An arginine near the end of a strand, with a long side chain and a charged tip, marks one edge of this site on antibiotic biosynthesis monooxygenase from Bacillaceae. The binder is a nanobody, changed step by step. All structures and binding effects here come from computation, and none from experiment.

Target sequence: MIYITAYMNVKREYRDTFLEKVKELIERSNEEEGNYSYRLYEEVDQSNQFVMLEQWRDQHAIDLHNQSEHFQTFFDFAKKILNEPLTIKRFINDDD

Starting nanobody: EVQLVESGGGLVQAGGSLRLSCVASGITIEDNYLAWYRQPPGNERDWVATILGKVTFYADSVKGRFTVSRDNAKNTLYLQMNSLEPEDTATYYCWDMEEGIWGQGTLVTVSS

In silico complex, binder last:
Amino acid sequence: MIYITAYMNVKREYRDTFLEKVKELIERSNEEEGNYSYRLYEEVDQSNQFVMLEQWRDQHAIDLHNQSEHFQTFFDFAKKILNEPLTIKRFINDDD
Amino acid sequence: EVQLVESGGGLVQAGGSLRLSCVASGITIEDNYLAWYRQPPGNERDWVATILGKVTFYADSVKGRFTVSRDNAKNTLYLQMNSLEPEDTATYYCWDMEEGIWGQGTLVTVSS
């Protein structure tokens, strides 16, 4: 099981467009065979500070996700609308 | 302490090639999410390329000319730059997306 946190500090003028486009990303990502969860959260006291929390079966599932049209289309859009570079952390759960 | 150190910059004529290195210490970069950015003189830092595990992405301005790769044994990220143009002149930085840290940069100057 691999957990991913992807942090996005979205420019204020792009908030509505971001929320619109990310909906398709979430829907298509949840349909991927190796995806267990793909959920967007916003920090309560920091508007436009978002995190995507993801759960994947393994690295191969993540590699397929990164190659998908829905991810690549969103990635191309996201590079234009963030206040700072995207940060992504992976957490490999070896035990329970 | 986690550090990224870029090297391989220098002066090169237009049409030339250069290979930049980013050596990581304090972390293992195997399968990490890493990127190259560049800052042209007097301008803001621009995205150049990203490597997410085995998948690579490139800015339109460098597609077909630049290649990002990594050597896990050397804990090093590379940027191969071919067919260099004067507008490629910039300080080049590596960015570790997982640690949220920048290297110190390496200067590339492309003369006509």

Positions are counted straight along each chain, without an antibody numbering scheme. The arginine is the target's R90, which ends a stretch of loop and strand beginning at P85. Beside it lies a helical surface that includes N66, Q67, F71, Q72, F75 and K79. The nanobody meets the strand with CDR1 and CDR3, and the helical surface mainly with CDR2.

The first step changes E to K at position 30 in CDR1, and computed binding stays about level. The glutamate only grazes the target's R90 and the lysine finds no lasting partner, so the charge reversal seems to fall outside the working interface. The starting design stays.

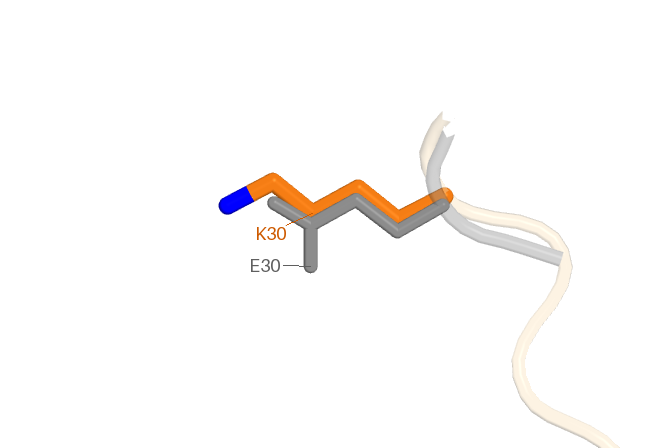
E to K at position 30, old side chain gray and new orange, with no target residue near enough to be drawn in blue. Only one of the repeated predictions is pictured each time, with dashes for its possible hydrogen bonds; a bond that most other predictions lack is treated as absent in the text.

Next come T to S at position 50 and G to F at position 100. Computed binding goes down sharply. The binder's T50 had rested against the target's F75, and its G100 had brushed T87; now the nanobody cannot be placed reliably. Losing a methyl group or inserting a bulky ring could be responsible, and both mutations are dropped.

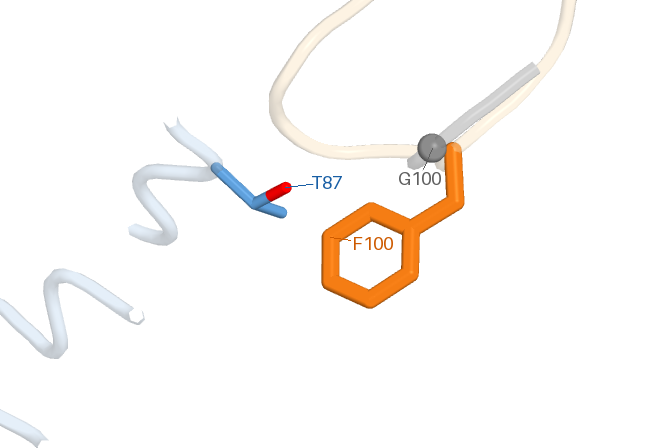
G to F at position 100, with the target's T87.

With K to Y at position 54 in CDR2, computed binding hardly moves. The lysine lay at the fringe of the target's D63, whereas the tyrosine leans on D63 and Q67 and hydrogen-bonds to Q67. The added contact brings no evident benefit, and the lysine stays.

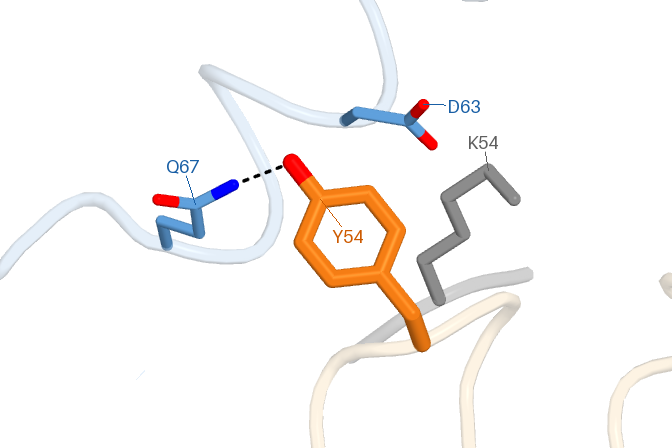
K to Y at position 54, with the target's D63 and Q67.

Pairing V to K at position 55 with F to Y at position 57 sends computed binding down. The valine touched the target's N66 and Q67; the longer lysine leaves N66 and hydrogen-bonds to Q72. The tyrosine bonds to the backbone of N66 but loses the phenylalanine's contact with the target's F71. The new polar bonds may not repay the lost packing, and neither mutation is kept.

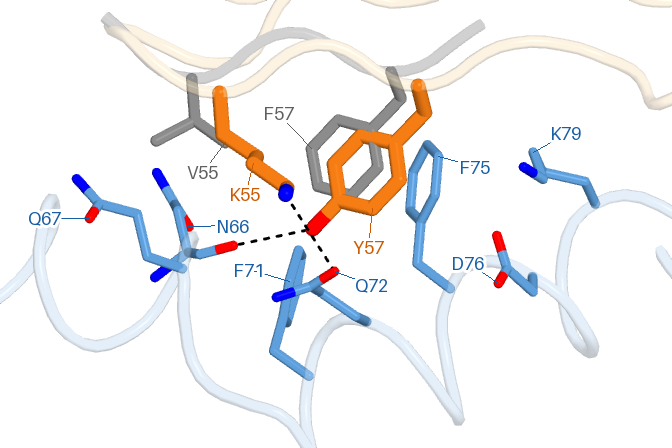
F to Y at position 57 and V to K at position 55, with target residues including N66, Q67, F71 and Q72.

Computed binding also goes down with D to I at position 31 and L to P at position 52. Residue 31 keeps its backbone hydrogen bond to the target's R90. Proline, however, reaches only the target's N66, where leucine also reached F71. The shorter, more rigid residue is a plausible cause, though the pair, which is discarded, cannot prove it.

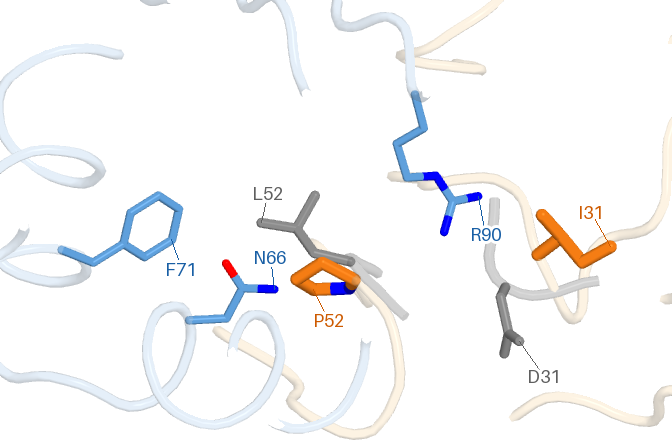
L to P at position 52 and D to I at position 31, with the target's N66, F71 and R90.

The following step combines Y to I at position 33 with M to V at position 97, and computed binding falls steeply. The tyrosine had hydrogen-bonded to the target's N66 and lain against I88 and R90. The methionine had touched L86 and I88, pairing its backbone with that of I88. With both replaced by short, branched residues, no dependable arrangement emerges, and the pair is set aside.

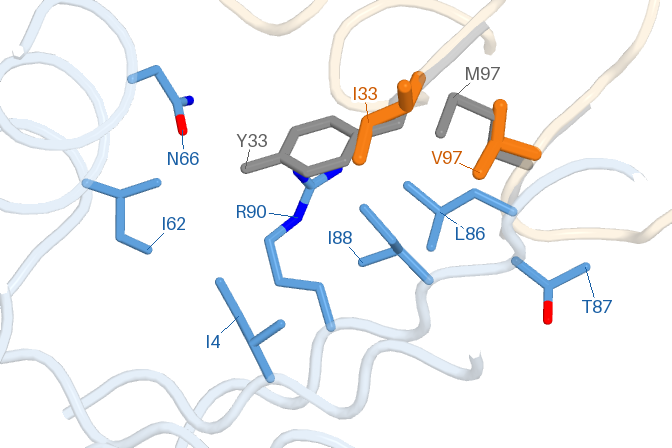
M to V at position 97 and Y to I at position 33, with target residues including N66, L86, I88 and R90.

F to L at position 57 leaves computed binding much as it was. Leucine gives up the target's F71 but still covers Q72 and F75, suggesting that an aromatic ring is optional here. The phenylalanine is retained.

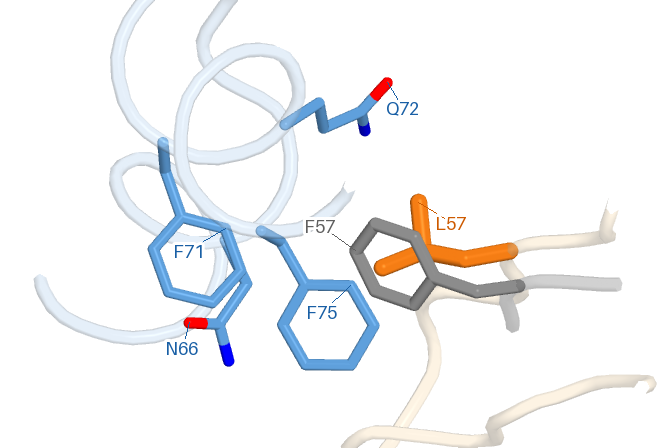
F to L at position 57, with the target's N66, F71, Q72 and F75.

L to F at position 52 together with F to H at position 57 makes little difference to computed binding. The new phenylalanine adds the target's F75 to N66 and F71, while the binder's T50 loses touch with F75. Histidine lets go of F71 and hydrogen-bonds to the target's D76. The contacts seem merely redistributed, and the starting sequence remains the best design so far.

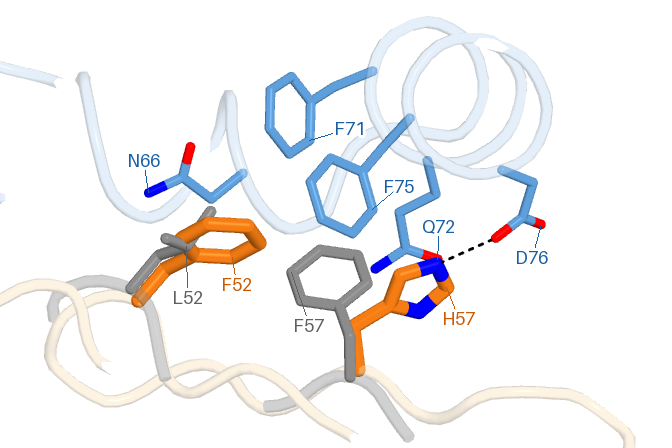
F to H at position 57 and L to F at position 52, with the target's N66, F71, Q72, F75 and D76.

The next mutations are V to T at position 55 and G to A at position 100. Computed binding goes up. Threonine keeps valine's shape and its contacts with the target's N66 and Q67, and its hydroxyl may suit those amides. Alanine, like glycine, only skims the target's T87. Elsewhere, the binder's Y37 gains a hydrogen bond to the target's K79. Neither mutation can be credited alone, and both enter the best design so far.

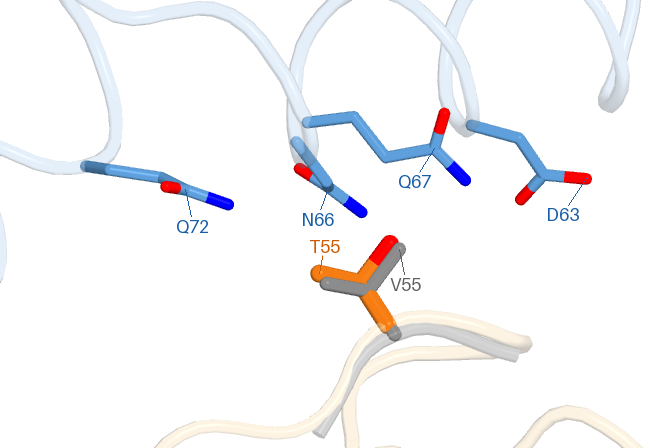
V to T at position 55, with the target's D63, N66, Q67 and Q72.

On this new background, Y to A at position 33 and E to Y at position 98 bring computed binding down. Alanine scarcely reaches the target's I88 and leaves R90. The new tyrosine lies against both, but forfeits the glutamate's salt bridge with R90. A ring at 98 apparently cannot make up for what is removed, so the pair is rejected.

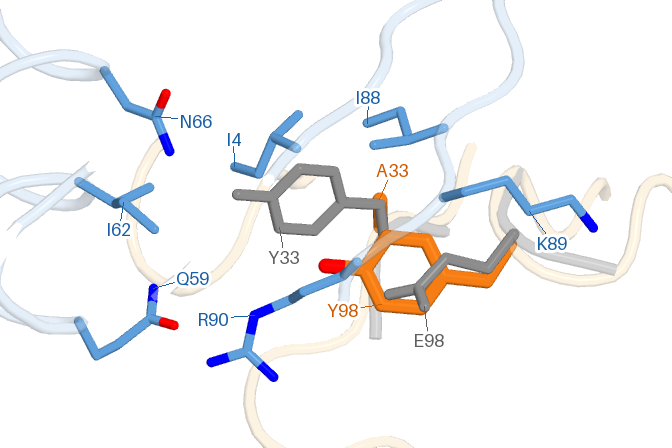
E to Y at position 98 and Y to A at position 33, with target residues including I88, K89 and R90.

When W to G at position 95 in CDR3 is tried, computed binding goes down a long way. The tryptophan covered the target's P85 and T87 and hydrogen-bonded to the backbone of L86. Glycine holds none of these, and the binder's M97 also slips off the target's I88. This lone mutation points to the tryptophan as an anchor, and it is restored.

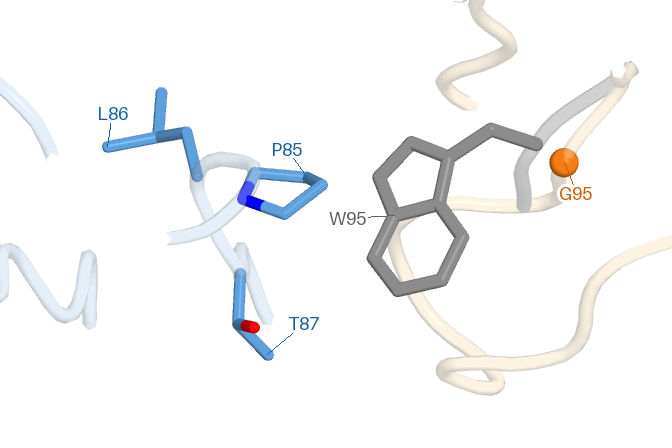
W to G at position 95, with the target's P85, L86 and T87.

W to V at position 95 with M to I at position 97 lowers computed binding. Valine, too, makes no sustained contact with the target. Isoleucine touches the target's T87 and I88 but lacks methionine's backbone bond to I88. A new salt bridge from the binder's E99 to the target's K89 is seemingly too little compensation, and the pair is left behind.

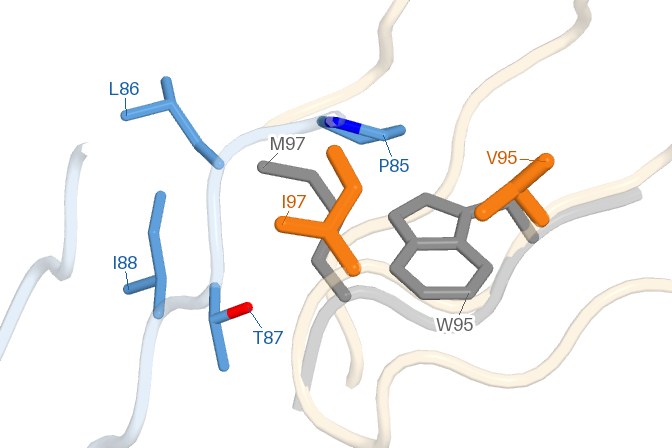
M to I at position 97 and W to V at position 95, with the target's P85, L86, T87 and I88.

After Y to R at position 33 and F to Y at position 57, computed binding goes down. The arginine touches the target's I88 but not R90, whose like charge may repel it. The binder's E98 loses its salt bridge to R90, while its D31 gains one. Y57 keeps the phenylalanine's contacts and bonds to the backbone of the target's N66. Suspicion therefore leans toward position 33, but neither mutation is carried forward.

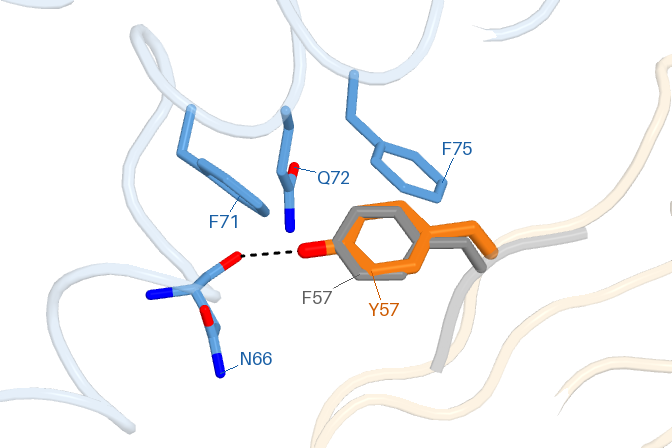
F to Y at position 57, with the target's N66, F71, Q72 and F75.

Then come T to S at position 28 and M to G at position 97, and computed binding rises. Neither residue at 28 engages the target consistently. Glycine sheds methionine's side-chain contacts with the target's L86 and I88 yet preserves the backbone bond to I88, which suggests that the main chain matters more here. CDR1 adjusts too: E30 bonds through its backbone to the target's R90, and D31 meets the target's Q59, close to the like-charged D63. Credit cannot be divided, and both mutations join the best design so far.

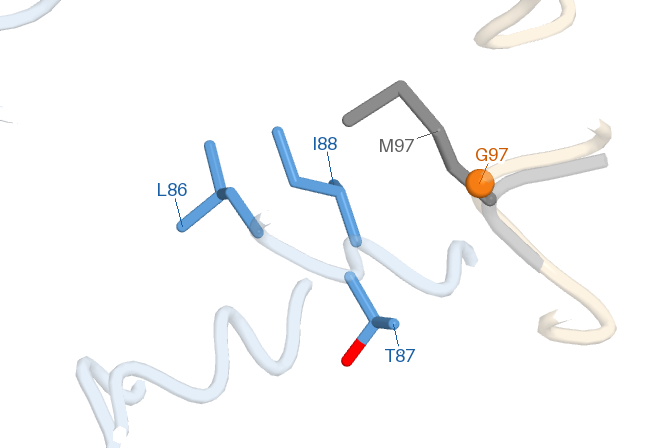
M to G at position 97, with the target's L86, T87 and I88.

E to K at position 30 returns in this altered setting, and computed binding goes down. The backbone bond to the target's R90 survives, but the binder's E99 loses its salt bridge with the target's K89. Now that residue 30 engages R90, a positive charge may be less welcome than before. The glutamate stays.

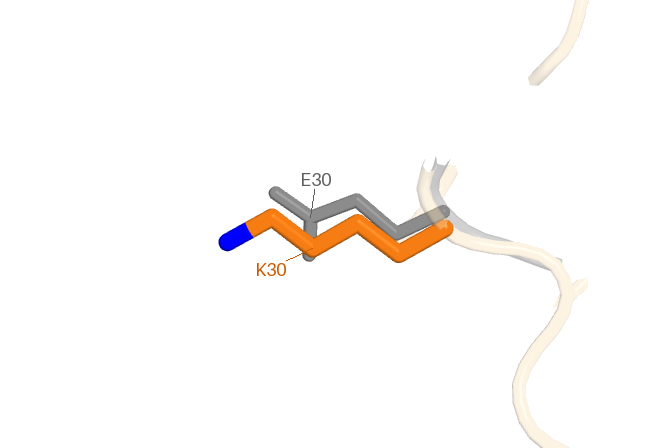
E to K at position 30, with no target residue close enough to be shown.

With N to R at position 32, computed binding goes up. Both side chains only brush the target's R90, and the binder's E98 loses its salt bridge to that residue, so the contacts do not explain the gain. The mutation is kept.

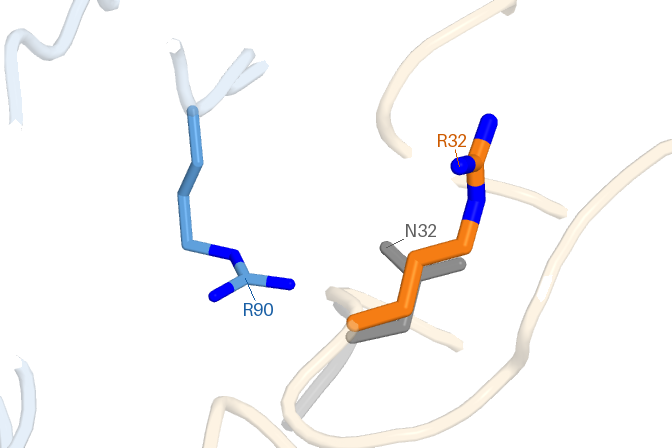
N to R at position 32, with the target's R90.

This is the best design overall, carrying S28, R32, T55, G97 and A100. Its computed binding is far above that of the start, and its interface is predicted with confidence.

Final nanobody: EVQLVESGGGLVQAGGSLRLSCVASGISIEDRYLAWYRQPPGNERDWVATILGKTTFYADSVKGRFTVSRDNAKNTLYLQMNSLEPEDTATYYCWDGEEAIWGQGTLVTVSS

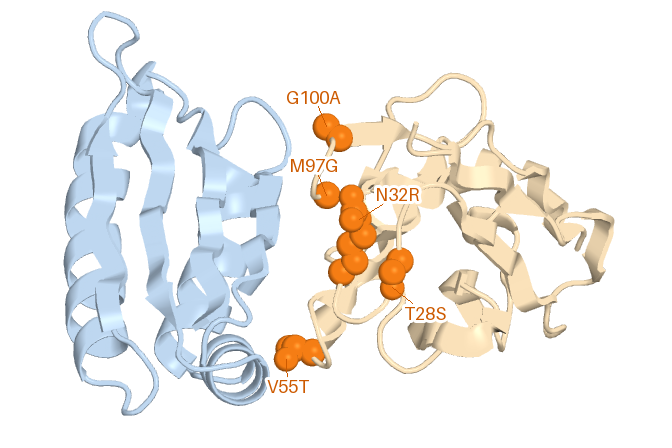
The whole final complex, with the target pale blue, the binder pale orange and the side chains that differ from the start as orange spheres.

Along the target's loop and strand, the predictions favor tryptophan at binder position 95 against P85, tyrosine at 33 over T87 and I88, and a backbone bond from 97 to I88, for which glycine suffices. Glutamate at 30 is preferred to lysine once it engages R90, and glutamate at 99 pairs with the target's K89. Arginine at 32 is favored for reasons that remain unclear.

On the helical side, they favor hydrophobic binder residues at 52 and 57 over the target's F71 and F75, with some freedom of shape. The compact threonines at 50 and 55 lie against the target's F75 and its N66 and Q67, respectively, while lysine at 54 pairs with D63.

The clearest thing to avoid is stripping away the tryptophan at 95. Replacing the tyrosine at 33, or introducing proline at 52, lysine at 55, tyrosine at 57, a branched residue at 97 or a bulky ring at 100, also accompanies weaker predicted binding, though each is seen only alongside another mutation.